# Binder substitutions against a DM13 domain-containing protein

The target is a DM13 domain-containing protein from Alphaproteobacteria.

Target sequence: MNLSRRQFAGLTLSAAAVSMLGIQPTLAADSTRQGAFTGRSNHITTGAVSVVKKGDKTVVVLGKDFSFDGAPDPKLAFGTNGKYVKGTFIQKNLPKKNWTGASEHVVPAGIDTSKFDEVYLWCEQFNVPLGVAKIK

Starting binder sequence: DWDDFDDEDEEDDDSPEMQAIYRAMHAVMLPIMRRIRAARGSPAARATAADRRKVYRVLRRLRRRFPRAYRSPNVRKRIARFIRYIQ

Co-folded model of the target and the binder:
Amino acid sequence: MNLSRRQFAGLTLSAAAVSMLGIQPTLAADSTRQGAFTGRSNHITTGAVSVVKKGDKTVVVLGKDFSFDGAPDPKLAFGTNGKYVKGTFIQKNLPKKNWTGASEHVVPAGIDTSKFDEVYLWCEQFNVPLGVAKIK
Amino acid sequence: DWDDFDDEDEEDDDSPEMQAIYRAMHAVMLPIMRRIRAARGSPAARATAADRRKVYRVLRRLRRRFPRAYRSPNVRKRIARFIRYIQ
Repeated sequence: MNLSRRQFAGLTLSAAAVSMLGIQPTLAADSTRQGAFTGRSNHITTGAVSVVKKGDKTVVVLGKDFSFDGAPDPKLAFGTNGKYVKGTFIQKNLPKKNWTGASEHVVPAGIDTSKFDEVYLWCEQFNVPLGVAKIK
Repeated sequence: DWDDFDDEDEEDDDSPEMQAIYRAMHAVMLPIMRRIRAARGSPAARATAADRRKVYRVLRRLRRRFPRAYRSPNVRKRIARFIRYIQ
């Protein structure tokens, strides 16, 4: 549909502007890497994500435009080179209230996120990716 | 509901036959789970007898085709969760 193409272009501009103008982890953050989800395994997973370091804490921030169409046992995780890396589940499943919209998820201290350039939404129950975001 | 699944970490590498089982279960379960989620808050928000028949037909085929993989602990655990979900 023609509206979808215009929405895509507008979304690109809005995502950049909103990231620059939002409540800024980057104003207080040591580093911020950003990306956007693309769906996998016949799932729709979209929206902005960032990995923000503040002191000794790291936080995965899902943007207000985050949208996930649902699956059992969904977990945020990390990867590199197009592969999810074992042992990087942030914690419990992504709560249903956070399947759309903005949220923040603290990364356990044992995970060195600087090693990874991808954020995954992973379905542990089916052992498949639900979405992937390259972050930079 | 999708919240009914336990928060378990099962990150073992699986054999090609186990992966074939997971793919087949994904194909049959995902439409059922999507329909149940879409119907949340109504009587239709549960598995039907037709859903159970479809799943058991796939399970019988997988057990015959991949008997060793079907009996493995990781596959049996996931299958048990699927069966509970469609009860």

All structures here are generated by computer, and their binding effects are predicted rather than measured.

## The binder's acidic loop and interface helices

Each candidate is compared with the parent sequence, the best design so far. In the starting binder, E11 contacts target K86, R34 hydrogen-bonds to target N42's backbone and pairs with target D69, and R78 hydrogen-bonds to target Q125's backbone. Which binds more strongly, E11M/R34S/R78T or the parent sequence?

Prediction: The parent sequence. The candidate cannot be placed reliably on the target. Serine and threonine may be too short to replace the arginines, though no substitution is isolated.

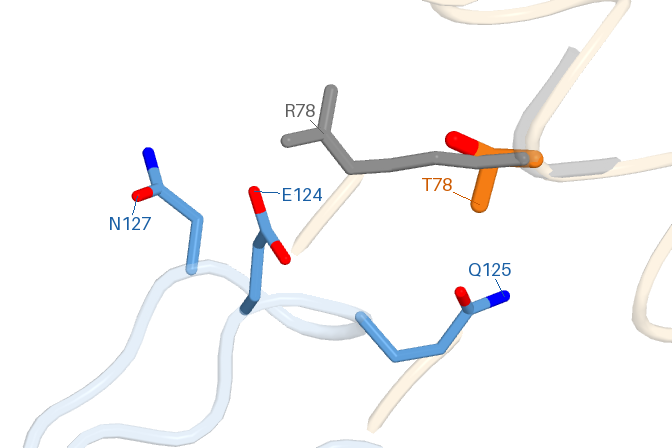
R78T is overlaid on the earlier pose near target E124, Q125 and N127, with the old side chain gray, the new orange and target residues blue. Each close-up shows one of several predicted models, with close polar atoms joined by dashes; the description keeps to bonds found in a majority of the models.

Binder E11 rests against target K86 and hydrogen-bonds to it through its own backbone. Does E11Y make the binder stickier?

Prediction: No, about equally sticky, so the parent sequence stays. Y11 finds no lasting partner and the binder shifts. New packing between binder Y22 and target F126 may offset the hydrogen bonds that binder R78 and R81 lose to target Q125.

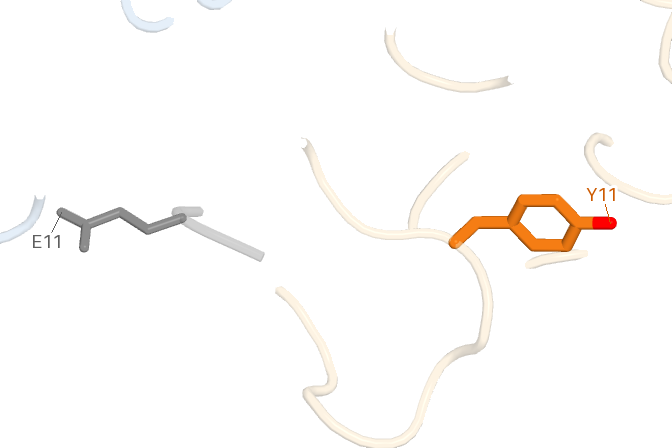
E11Y is shown with the old binder overlaid on the new pose and no target residue close enough to draw.

Binder E10 has no stable contact, H26 lies against target F126, and R34 engages target N42 and D69. Is E10D/H26E/R34S affinity-enhancing, affinity-reducing or affinity-neutral?

Prediction: Affinity-reducing. No dependable bound arrangement emerges. A carboxylate beside a hydrophobic ring and the loss of arginine's salt bridge are both plausible costs.

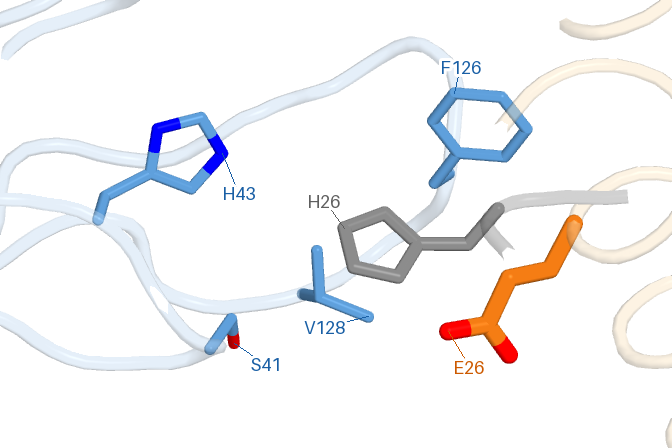
H26E is shown with target S41, H43, F126 and V128.

Binder F5, D6 and M18 all lack lasting target contacts. Does F5W/D6P/M18A show enhanced affinity over the parent sequence?

Prediction: Yes, enhanced, and it becomes the parent sequence. W5 settles against target P72 and Q125. Binder Y22, H26 and R37 gain contacts with target F126, V128 and D69 respectively, while binder R78 loses its hydrogen bond. The larger ring may help here, but the three substitutions share the result.

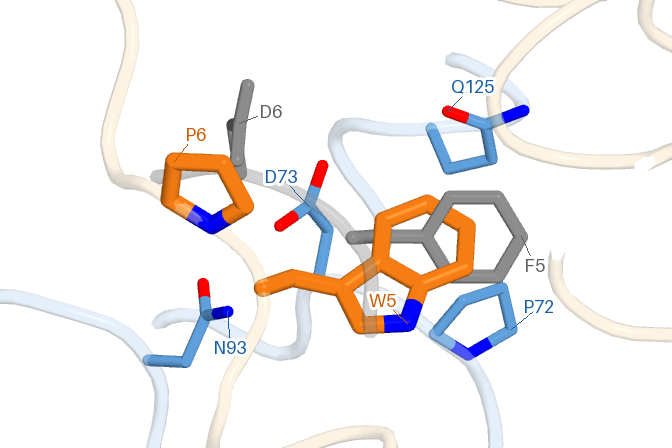
F5W and D6P are shown with target P72, D73, N93 and Q125.

## Around target E124, N42 and K86

Binder E10 now just grazes target E124. Is E10F better, worse or the same for binding?

Prediction: Far better, and it is carried forward. F10 lies against target E124 and Q125. Binder D4 gains a salt bridge to target K96, and binder D7 hydrogen-bonds to target N93, although it also approaches the like-charged target D73. Replacing an acid with a ring probably relieves repulsion from target E124 while adding packing surface.

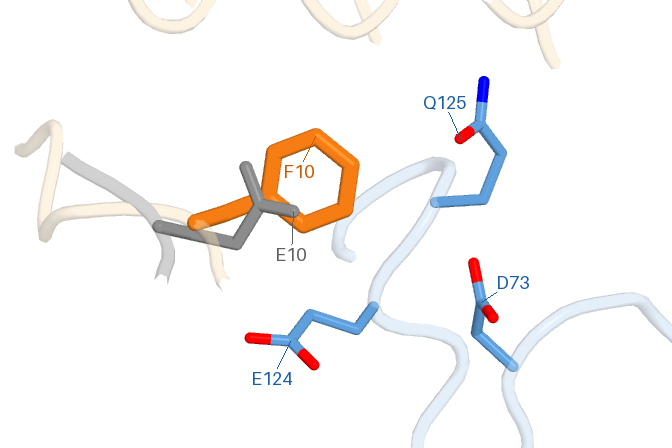
E10F is shown with target D73, E124 and Q125.

Binder D14 forms a salt bridge with target K86, M25 touches target F126, and R34 hydrogen-bonds to target N42's backbone. Does D14Q/M25L/R34Y compromise recognition of the target?

Prediction: Yes, severely. Y34 hydrogen-bonds to target H43, D69 and the G70 backbone, but Q14 disengages, L25 only brushes target F126, and binder D4 loses its salt bridge. The new bonds apparently cannot repay the lost charge pairing and packing.

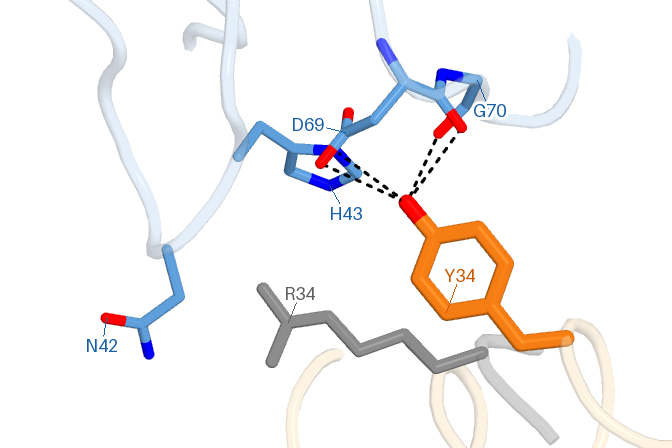
R34Y is shown with target N42, H43, D69 and G70.

Binder W5 rests on target P72 and Q125, D14 pairs with target K86, and S15 has no regular partner. Which binds more strongly, W5F/D14P/S15D or the parent sequence?

Prediction: The parent sequence. None of the new residues holds a target contact, and binder D4 separates from target K96. These losses may outweigh the contacts gained between binder D9 and target K75 and between binder Y85 and target P72.

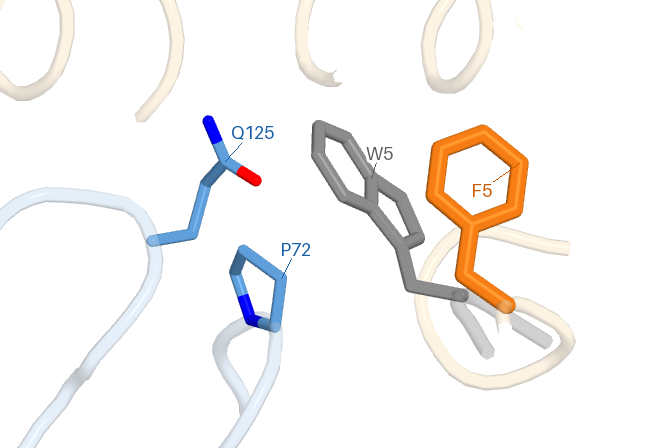
W5F is shown with target P72 and Q125.

Binder D7 sits near target D73, touches target K92 and hydrogen-bonds to target N93. Binder Q19 and R34 hydrogen-bond to target N127 and N42 respectively. Does D7L/Q19M/R34L make the binder stickier?

Prediction: No, much less sticky. M19 leans on target N127, while both leucines merely skim the target. These hydrophobic side chains cannot replace the hydrogen bonds, which likely costs more than easing repulsion from target D73 saves.

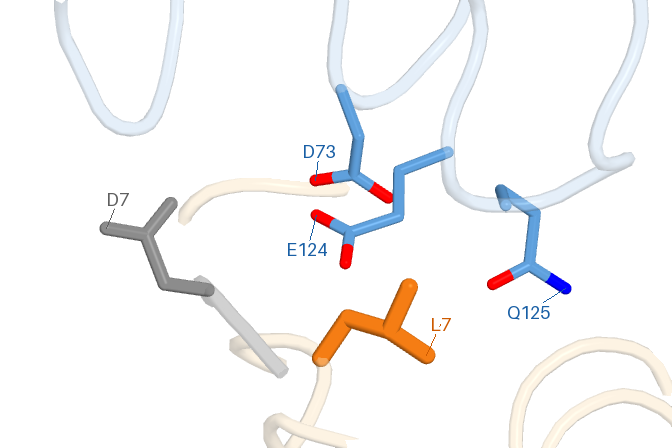
D7L is shown near target D73, E124 and Q125, with the old binder overlaid on the new pose.

In the binder's loop, D12 lies against target K86. Is D12H affinity-enhancing, affinity-reducing or affinity-neutral?

Prediction: Affinity-neutral, and it is not kept. H12 retains that contact and adds packing and a hydrogen bond with target Y84. A new bond may bring little when it simply replaces bonds to water.

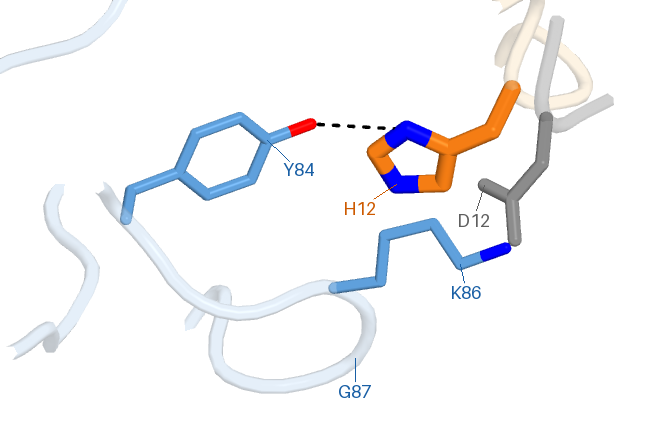
D12H is shown with target Y84, K86 and G87.

## The helices facing target Q125 and F126

Binder R34, in helix 1, hydrogen-bonds to target N42. In binder helix 4, R78 hydrogen-bonds to target E124 and Q125, and F82 meets target F126. Does R34E/R78E/F82Y show enhanced affinity?

Prediction: No, greatly diminished. The candidate has no trustworthy bound position. Glutamate side chains cannot donate arginine's hydrogen bonds and may be repelled by target D69 and E124, though the effect of F82Y cannot be separated.

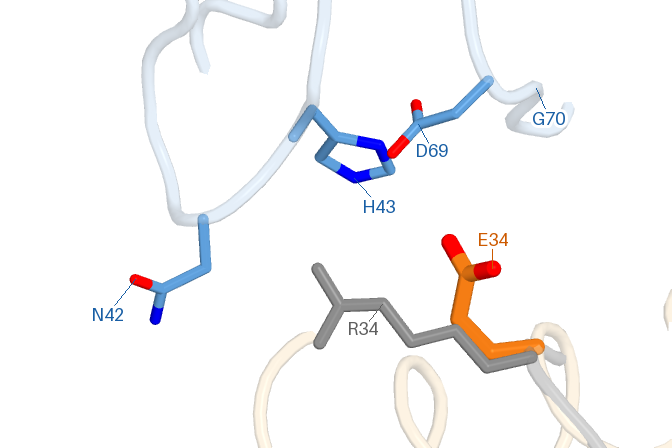
R34E is overlaid on the earlier pose near target N42, H43, D69 and G70.

Binder P6 grazes target D73, and Q19 hydrogen-bonds to target N127. Binder H26 nestles among target S41, F126 and V128 and hydrogen-bonds to target H43. Is P6N/Q19T/H26V better, worse or the same for binding?

Prediction: Far worse. The binder's placement becomes uncertain. Valine cannot reproduce histidine's combination of a flat ring and hydrogen bonding, although the shorter T19 or a looser loop could also contribute.

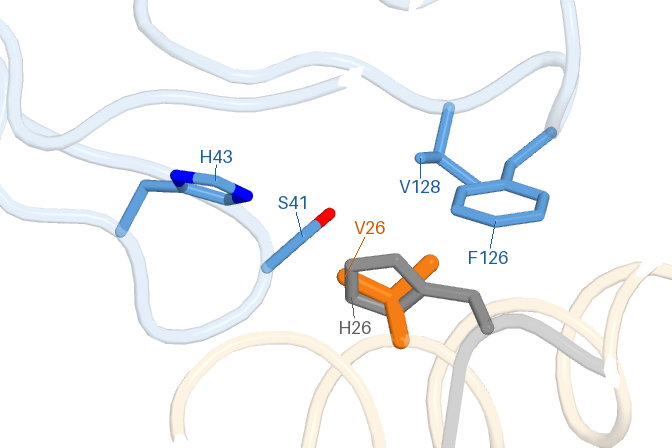
H26V is shown with target S41, H43, F126 and V128.

## The binder's N-terminus and the surface around target P72

Binder D4 pairs with target K96, W5 touches target P72 and Q125, and F10 touches target E124 and Q125. Does D4E/W5L/F10Y compromise recognition?

Prediction: No, recognition improves, and this becomes the parent sequence. Y10 stays against target E124, while E4 and L5 make no lasting contact and binder D7 leaves target K92 and N93. Binder D1 now pairs with target K96, and binder W2 reaches target Q125. The loop appears to hand these roles to residues nearer its end.

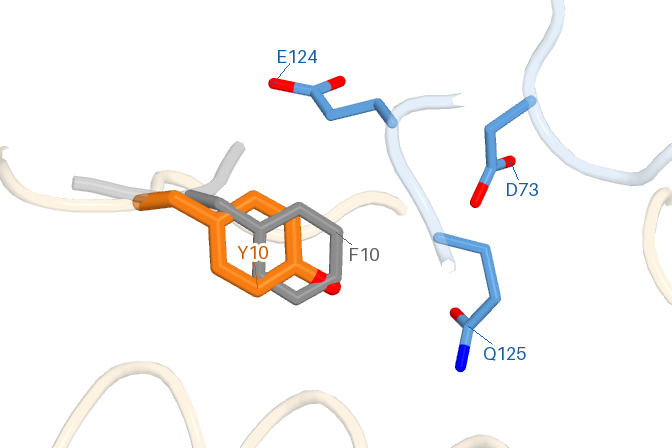
F10Y is shown with target D73, E124 and Q125.

Binder D1 pairs with target K96, and M25 touches target F126. Binder R37 hydrogen-bonds to target D69's backbone and lies along target W99. Which binds more strongly, D1W/M25L/R37F or the parent sequence?

Prediction: The parent sequence. L25 still meets target F126, and F37 meets target G70 and W99, but W1 finds no partner and binder W2 leaves target Q125. Added packing seems insufficient to replace the salt bridge and hydrogen bond.

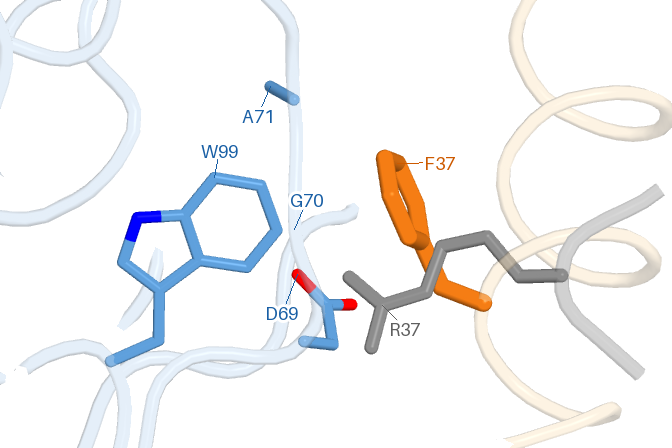
R37F is shown with target D69, G70, A71 and W99.

Binder I36 and A80 lack stable contacts, and F82 now only brushes target Q125 and F126. Does I36M/A80R/F82M make the binder stickier?

Prediction: No, about equally sticky, so the parent sequence remains. M82 fits more closely against both target residues, while M36 and R80 stay unengaged. Binder W2 moves from target Q125 to G70 and A71, and binder D1 loses its salt bridge, so gains and losses may cancel.

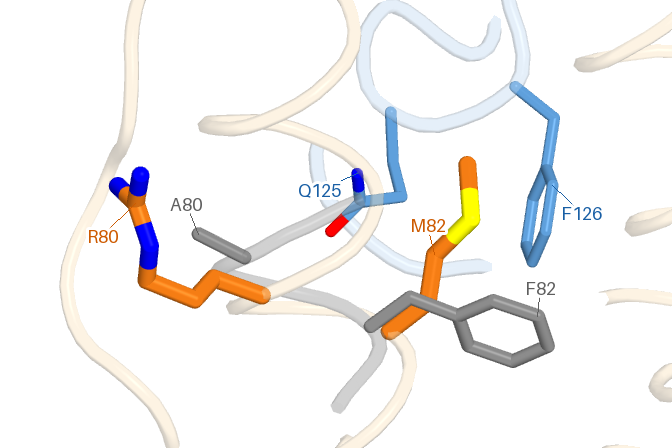
F82M and A80R are shown with target Q125 and F126.

Binder L5 has no persistent target contact. Is L5W affinity-enhancing, affinity-reducing or affinity-neutral?

Prediction: Strongly affinity-reducing. W5 returns to target P72 and Q125, but binder W2 loses target Q125, and binder D9 approaches the like-charged target E124. The tryptophans probably compete for one patch, which would explain why W5 looks useful only before W2 occupies it.

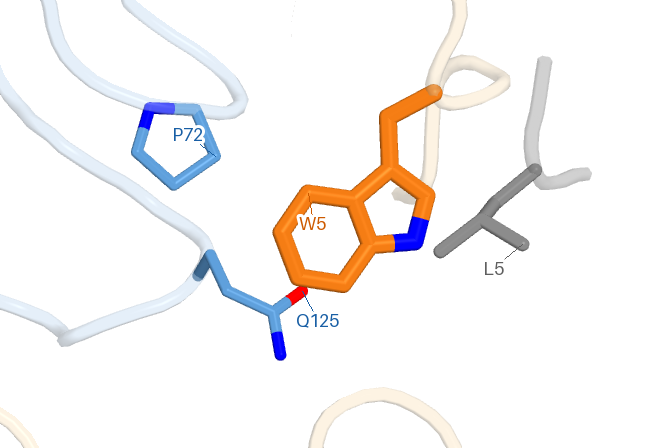
L5W is shown with target P72 and Q125.

Binder A45, in a loop, and A69, in helix 3, hold no target contacts, while F82 skims target Q125 and F126. Does A45G/A69L/F82M show enhanced affinity?

Prediction: No, diminished. M82 again fits against both target residues, and binder W2 again moves to target G70 and A71. Binder Y22 leaves target N127, and binder R78 loses its bond to target Q125's backbone. Since F82M also appears in a neutral candidate, the other substitutions may matter, but their direct contacts offer no explanation.

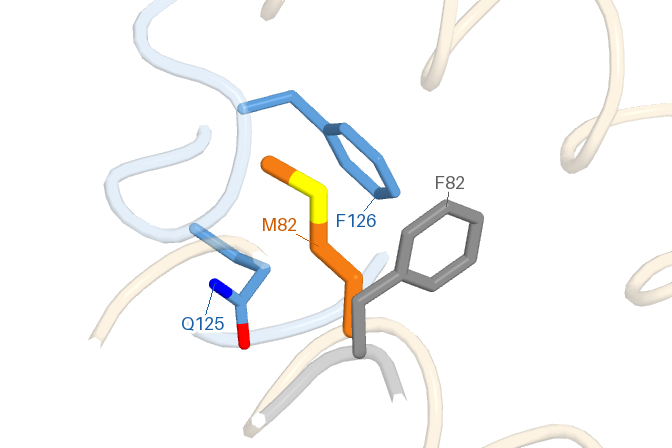
F82M is shown with target Q125 and F126.

## The whole interface

The best design carries D4E, F5L, D6P, E10Y and M18A. It is predicted to bind far better than the start, with a confidently modelled interface.

Final binder sequence: DWDELPDEDYEDDDSPEAQAIYRAMHAVMLPIMRRIRAARGSPAARATAADRRKVYRVLRRLRRRFPRAYRSPNVRKRIARFIRYIQ

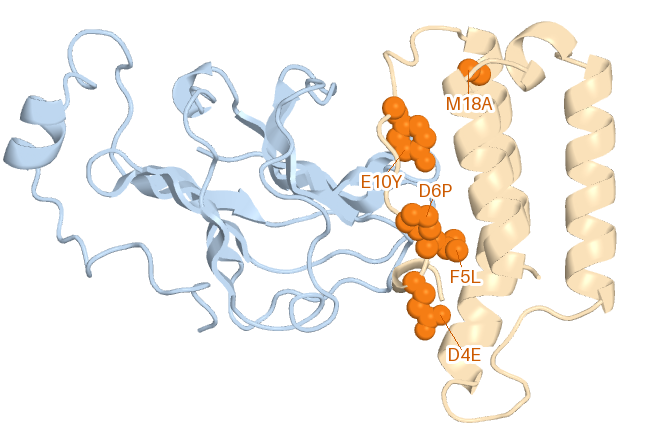
The final complex shows the target in pale blue, the binder in pale orange and side chains that differ from the start as orange spheres.

The predictions favor a helix that surrounds target F126 with aromatic and flexible hydrophobic side chains: binder Y22, M25, H26, M29 and M33. Hydrogen bonds frame this patch, from binder Q19 to target N127, H26 to target H43, R34 and R37 to the target backbone at N42 and D69, and R78 and R81 to target Q125. Binder R81 also pairs with target D73. Every candidate replacing binder H26, R34, R37 or R78 is predicted to bind less well, though always alongside other substitutions.

In the binder's loop, the predictions favor acids facing target K96 (D1 and D3), an uncharged aromatic residue at position 10 beside target E124, and a single tryptophan, here W2, on target P72 and Q125. They disfavor acids facing target E124, a second tryptophan competing for the same patch, and trading hydrogen bonds or salt bridges for hydrophobic bulk alone.